# Reshaping a nanobody's interface with DsrE

The target is the archaeal sulfur reduction protein DsrE: MFKEDLCLRKTLTIILYRGPYASQRVDVGLAIAEKALERGYGVNIFLYMDAVHAPKKGQMPRYFPNVGEKLRALAEKGARIRACSRCAAARGYVEEDAKDGVYPTSQYVDGVAIVNLRELGDWIKLSDKVIVI

The starting binder is a nanobody (VHH): QWQLVESGGGLVQAGGSLRLSCTASGFDFWVYDFGWYRQTAGNEREWVALIINNVDKVYADSVKGRFTISRDNAKNTVYLQMNSLKPEDTAVYYCTAIRPYGYYSYKIYWGQGTPVTVSS

Predicted starting complex, target first:
Amino acid sequence: MFKEDLCLRKTLTIILYRGPYASQRVDVGLAIAEKALERGYGVNIFLYMDAVHAPKKGQMPRYFPNVGEKLRALAEKGARIRACSRCAAARGYVEEDAKDGVYPTSQYVDGVAIVNLRELGDWIKLSDKVIVI
Amino acid sequence: QWQLVESGGGLVQAGGSLRLSCTASGFDFWVYDFGWYRQTAGNEREWVALIINNVDKVYADSVKGRFTISRDNAKNTVYLQMNSLKPEDTAVYYCTAIRPYGYYSYKIYWGQGTPVTVSS
């Protein structure tokens, strides 16, 4: 397999299902992601249920670190960040039918895409570690 | 629909340099990995360089140390800097976008190619 010959890193998948700013769970998950990238791991972040709010554009928290900006920064550092399409659609983020398995949205920061839950299954199967927060 | 447009190919003397560019449109650029393949007269396309998960760069042994792949997410553009060119680098170079659905499940989209000729 093409990617099998080129796999350079052990992979951590982080599943987040709590919303931003309702608890510290998203903040902890993103801190783990950042540390794992620094340690040379490949990192996948999957946003499920209320966590699909985390990459929304225009967040202006006064007393919290900005979760949207952190997600964009993690994507720039190589994290793969995906939101569940069913969860996102139910919350108003899906704007068009899928194109190549990606649901376009204007409401998310760069670096985050809305995809079918089936992709999560594939990433779980192939990750060295999976954590749910 | 998606489109990948290569540019920057041409004729160059051995030892010279070229920079190939590939502009992607119709794609959510962040979803895709990108690469360059080449095809010499006679047959098979071969991979040259890949950029995976935005940051991980991998090269074929024949170009390692001479070629550099990069991407500019703001411009939806992928580059291949080719230094110390040899006549055996003569090929049609193809930009590729790679949609990974999972570890063994992916799809490759191809540009139309840009010819590179390296003369002795």

Residues are numbered sequentially along each chain, not by an antibody scheme. All structures and binding outcomes here are computed, and none comes from an experiment.

The site on DsrE combines helices, strands and loops. The nanobody's first binding loop, CDR1, lies against target Ala75, Glu76, Val102, Asp110 and Gly111. CDR2 meets target Phe2, Leu6 and a basic patch of Arg9, Lys77 and Arg80, while CDR3 reaches target Asp100, Glu119 and Leu126. Each variant is built on the best design so far and compared with it.

## 1. p.Asn53Leu

The CDR2 substitution p.Asn53Leu is predicted to impair binding and is dropped. Asparagine hydrogen-bonds to target Arg80, whereas leucine only rests against it and neighboring Gly78. Binder Asp33 also loses its salt bridge to Arg80, so the cost may come from depriving that charge of polar partners.

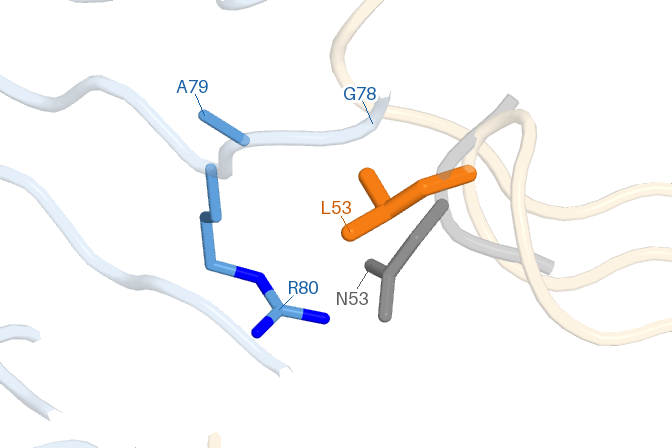
Binder p.Asn53Leu beside target Gly78 and Arg80, with the old side chain gray, the new one orange and target residues blue. These views use one predicted model apiece and draw its polar contacts as dashes; the discussion ignores those that don't recur across predictions.

## 2. p.Val55Tyr

With p.Val55Tyr in CDR2, the nanobody is a poorer predicted binder. Tyrosine keeps valine's contacts with target Lys77 and Gly78 and adds Arg9, but binder Val58 leaves target Leu6. The larger ring may disturb nearby packing, and valine stays.

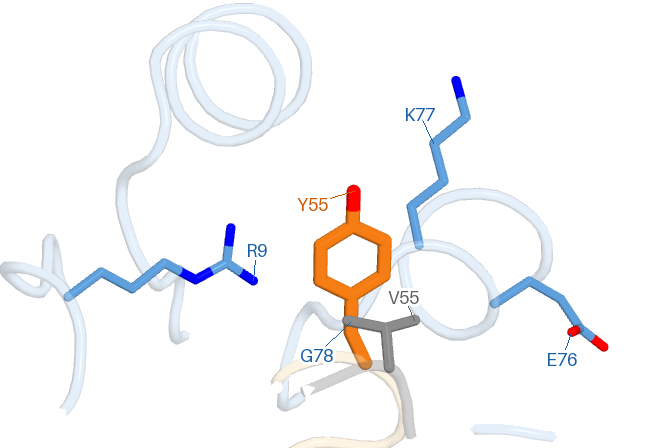
Binder p.Val55Tyr near target Arg9, Lys77 and Gly78.

## 3. p.Leu50Ile

Predicted binding is essentially unchanged by p.Leu50Ile in CDR2. Leucine sits against target Phe2 and Leu6, while isoleucine, branched closer to the backbone, only grazes Leu6. A new salt bridge from binder Lys107 to target Asp100 may compensate. Leucine is retained.

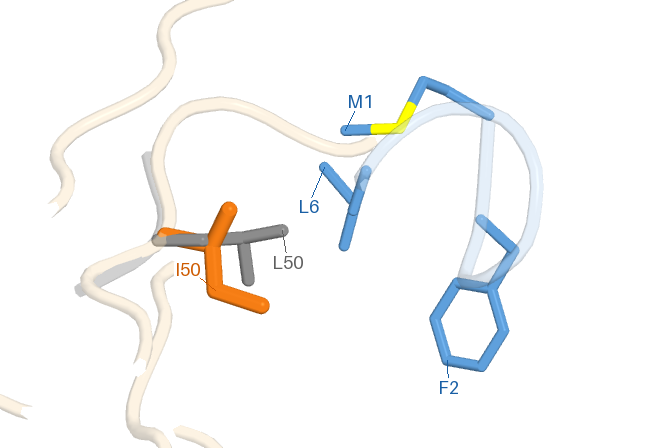
Binder p.Leu50Ile with target Met1, Phe2 and Leu6.

## 4. p.Tyr103Val

In CDR3, p.Tyr103Val leaves predicted binding about the same and is not kept. Valine gives up tyrosine's contact with target Glu4 but still reaches Leu126, suggesting that a small hydrophobic group suffices in this arrangement.

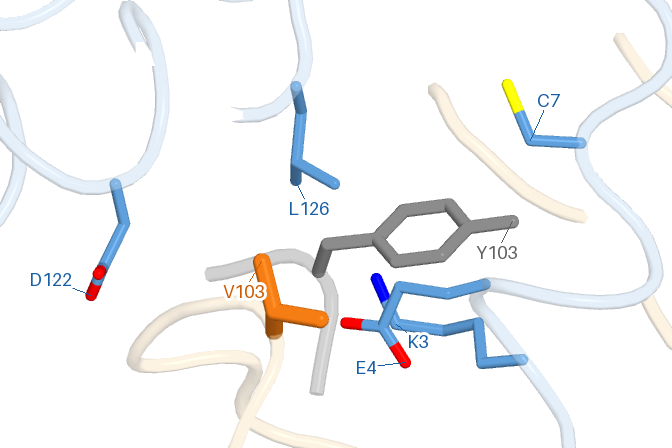
Binder p.Tyr103Val near target Glu4 and Leu126.

## 5. p.Asp28Tyr and p.Ile108Glu

Together, p.Asp28Tyr in CDR1 and p.Ile108Glu in CDR3 are predicted to improve binding, and both are carried forward. Aspartate only brushes target Val102 and Ala113. Tyrosine lies against both, adds target Val112, and hydrogen-bonds to the backbone of Gly111 and Val112. A ring tipped with a hydroxyl suits such a hydrophobic patch edged by exposed backbone.

Neither residue at binder position 108 makes a lasting target contact in this comparison. Tyr28 is therefore the likelier contributor, although the variant does not separate the two.

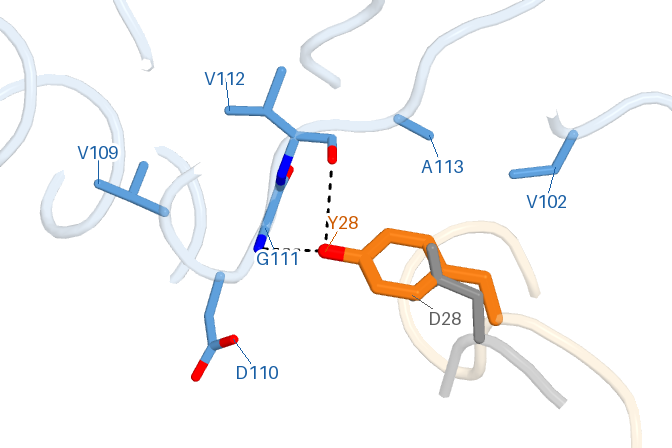
Binder p.Asp28Tyr beside target Val102, Gly111, Val112 and Ala113.

## 6. p.Asp56Arg

The CDR2 charge reversal p.Asp56Arg gives a better predicted binder, which becomes the best design so far. Aspartate touches target Leu8 and forms a salt bridge with Arg9; arginine instead places a positive charge near that same target arginine. Elsewhere, binder Asn53 takes over from Val55 against target Gly78. These contacts do not explain the gain, since like charges should repel.

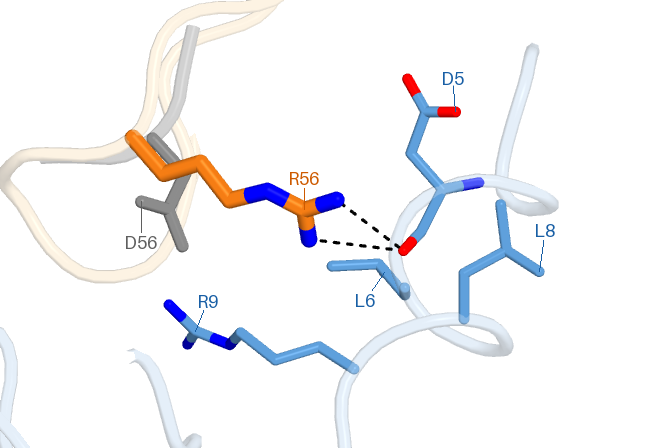
Binder p.Asp56Arg near target Leu8 and Arg9.

## 7. p.Tyr104Gly and p.Glu108Arg

Combining p.Tyr104Gly and p.Glu108Arg in CDR3 is predicted to destabilize the complex, so neither is kept. Tyr104 has no persistent partner by this stage, while glycine makes a backbone hydrogen bond to target Asp122. Glu108 now rests on target Met1, whereas arginine only skims Met1 and Glu4.

The nanobody also shifts, and its Tyr28 loses the bond to target Gly111 and the packing against Val112. That may be the cost, but it cannot be assigned to either substitution alone.

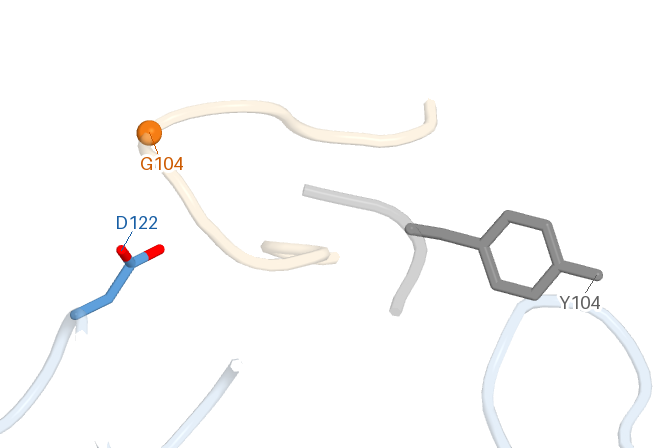
Binder p.Tyr104Gly near target Asp122, with the old binder overlaid on the new pose.

## 8. p.Tyr104Leu

The single substitution p.Tyr104Leu has little effect on predicted binding. Neither side chain engages the target consistently, which may explain the tolerance. New contacts from binder Trp2 to target Lys99 and Asp100 bring no net benefit, and tyrosine stays.

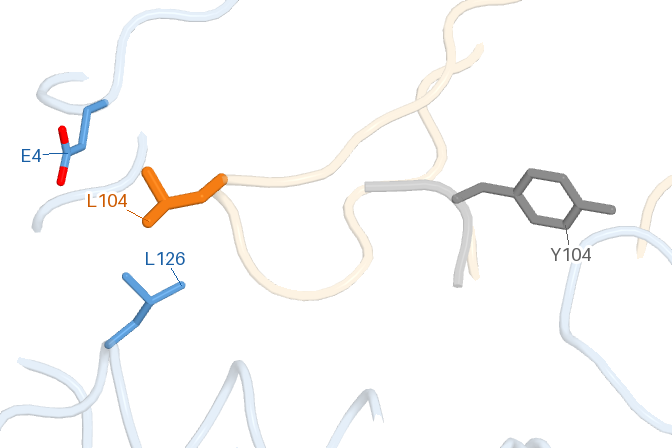
Binder p.Tyr104Leu with target Glu4 and Leu126, the old binder overlaid on the new pose.

## 9. p.Tyr28Asp and p.Asn53Asp

When the reversion p.Tyr28Asp is paired with p.Asn53Asp, predicted binding is reduced, and both are discarded. Asp53 replaces a hydrogen bond to target Arg80 with salt bridges to Arg9 and Arg80, a seemingly good match. Asp28, however, loses tyrosine's backbone bonds and only grazes target Val112 and Ala113. That loss plausibly dominates, though Asp53 is not tested alone.

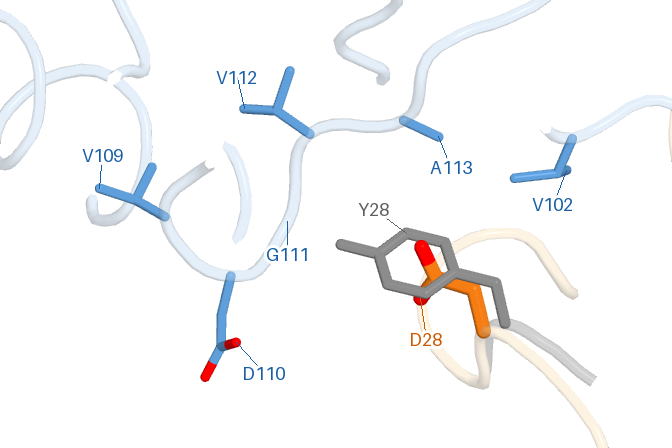
Binder p.Tyr28Asp beside target Val102, Gly111, Val112 and Ala113.

## 10. p.Pro100Glu

The CDR3 variant p.Pro100Glu is a far poorer predicted binder and is rejected. Proline makes only light contact with target Arg80, and glutamate gains a salt bridge to target Lys3. Yet binder Tyr28 moves off target Gly111 and Val112 toward Pro104 and Thr105. Proline's rigid ring may hold a loop shape on which the wider interface depends.

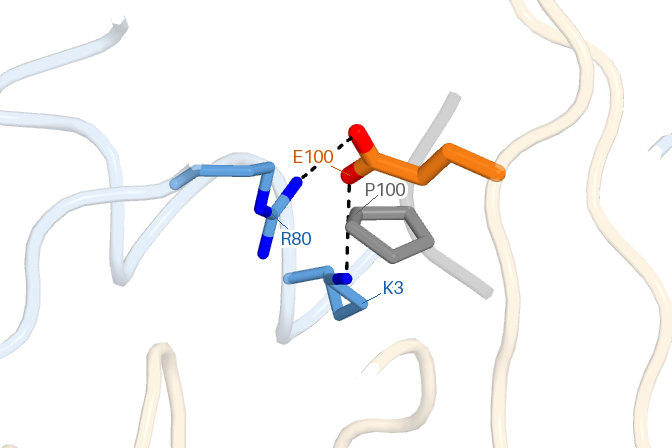
Binder p.Pro100Glu with target Lys3 and Arg80.

## 11. p.Ile52Val

Trimming a CDR2 side chain with p.Ile52Val leaves predicted binding roughly unchanged. Isoleucine just reaches target Leu6 and Arg80, and valine just reaches Arg80, so there seems to be little packing to lose. Isoleucine remains.

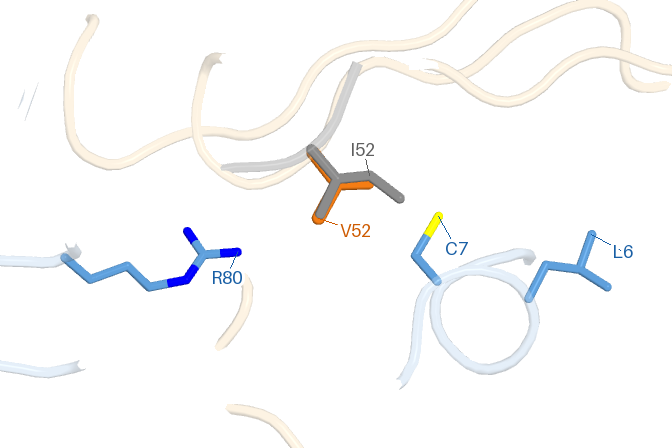
Binder p.Ile52Val near target Leu6 and Arg80.

## 12. p.Glu108Val

With p.Glu108Val in CDR3, predicted binding is about the same, and glutamate stays. Valine loses the contact with target Met1 at no evident cost. This supports the inference that Tyr28 supplies most of the gain in variant 5.

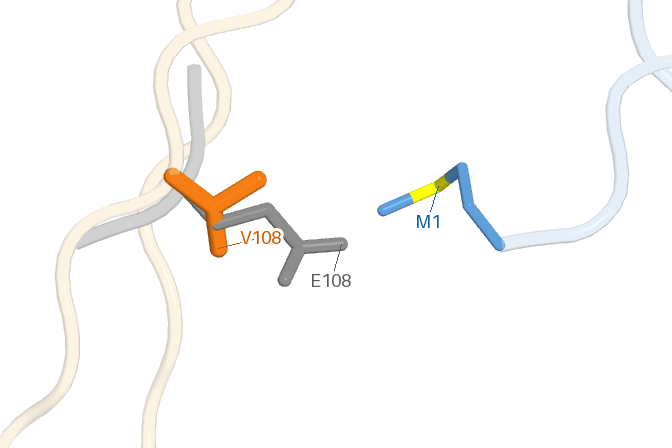
Binder p.Glu108Val near target Met1.

## 13. p.Trp30Phe

In CDR1, p.Trp30Phe is predicted to impair binding severely and is dropped. Tryptophan spans target Ala75 and Glu76 on a helix and Asp110 and Gly111 on a loop. The smaller phenylalanine reaches only Gly111 and Ala113, and binder Tyr28 loses its hold on target Gly111 and Val112. The double ring probably both bridges the site and helps position Tyr28.

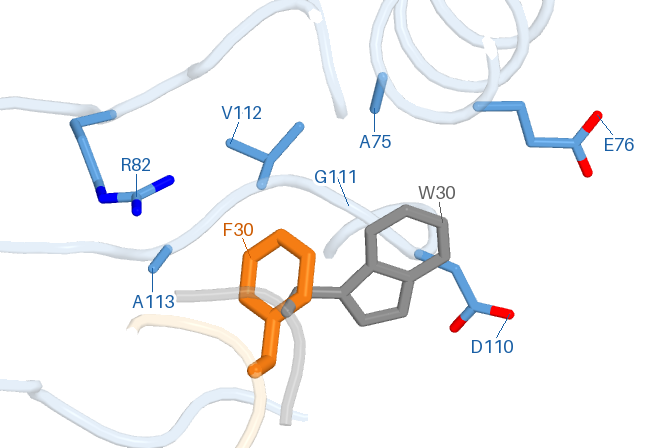
Binder p.Trp30Phe among target Ala75, Glu76, Asp110, Gly111 and Ala113.

## 14. p.Tyr106Gln

The CDR3 substitution p.Tyr106Gln makes little difference to predicted binding and is not adopted. Tyrosine only brushes target Met1, and glutamine finds no regular partner, as might be expected at the edge of an interface.

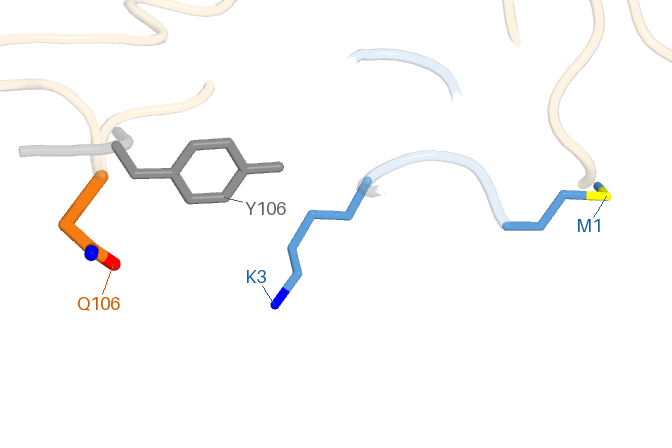
Binder p.Tyr106Gln with target Met1 and Lys3.

## 15. p.Gly102Tyr

Introducing p.Gly102Tyr into CDR3 is predicted to stabilize the complex, making this the best design so far. Glycine has no lasting target contact, whereas Tyr102 forms a backbone hydrogen bond to target Asp122. Binder Tyr103 does likewise and settles against target Arg118, while binder Tyr101 meets target Arg80. Because the new bonds use the binder's backbone, the benefit may come from reshaping the loop by replacing flexible glycine.

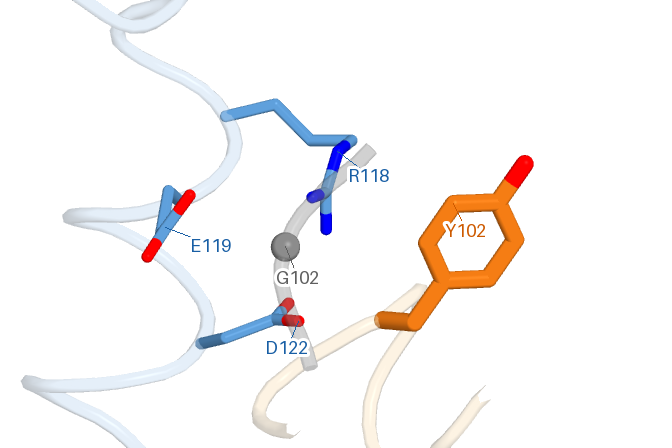
Binder p.Gly102Tyr beside target Arg118, Glu119 and Asp122.

## 16. p.Ser105Ile

With p.Ser105Ile in CDR3, predicted binding is reduced, so serine stays. Neither residue holds a target contact, but binder Pro100 and Tyr101 both leave target Arg80, and Tyr101 also leaves target Asp122. The bulky, branched side chain may act indirectly by changing how the loop sits.

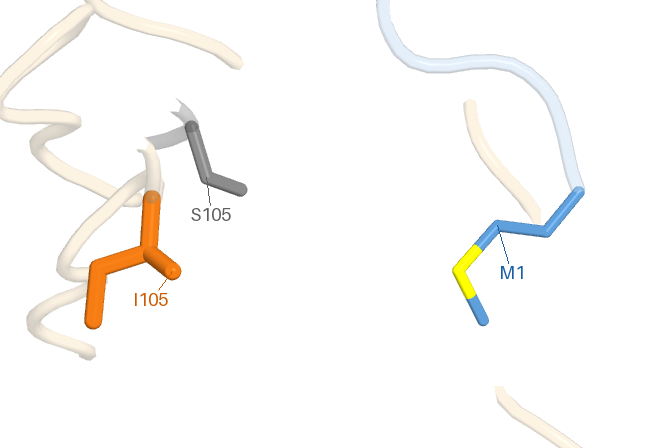
Binder p.Ser105Ile with target Met1.

## What DsrE wants from a binder

The best design overall carries p.Asp28Tyr, p.Asp56Arg, p.Gly102Tyr and p.Ile108Glu. It is a far better predicted binder than the starting nanobody, and its interface is modelled with confidence.

Its sequence is: QWQLVESGGGLVQAGGSLRLSCTASGFYFWVYDFGWYRQTAGNEREWVALIINNVRKVYADSVKGRFTISRDNAKNTVYLQMNSLKPEDTAVYYCTAIRPYYYYSYKEYWGQGTPVTVSS

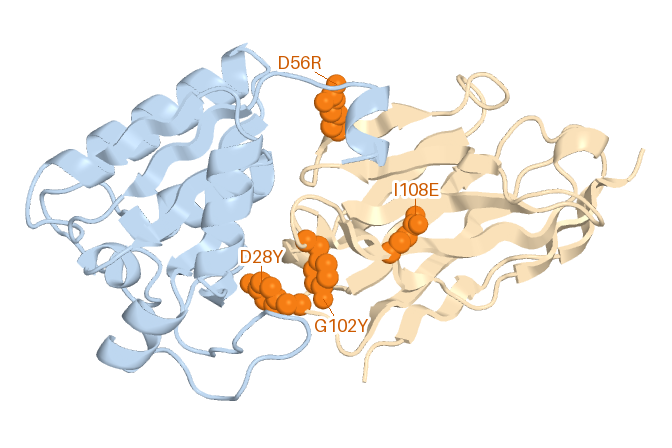
The final complex, with DsrE pale blue, the nanobody pale orange and side chains that differ from the start as orange spheres.

The predictions favor large aromatics in CDR1: Trp30 to bridge the target's helix and loop, and probably Tyr28 to cover target Val102, Val112 and Ala113 while bonding to the backbone there. In CDR2 they favor polar Asn53 facing target Arg80, and compact Val55. They also prefer arginine to aspartate at binder position 56. Arg56 bonds to the backbone of target Cys7 in the final model, though the reason for its advantage remains uncertain.

In CDR3, the predictions favor Pro100, Tyr102 and small, polar Ser105, apparently to support a loop that presents its backbone to target Asp122. Binder positions 50, 52, 103, 104, 106 and 108 each tolerate the single substitution tried, although all those tests precede Tyr102.

The changes the predictions most strongly discourage are shrinking binder Trp30 to phenylalanine and replacing Pro100 with glutamate, followed by leucine at 53, tyrosine at 55 and isoleucine at 105. In these models, an added salt bridge does not rescue a design that loses its CDR1 packing.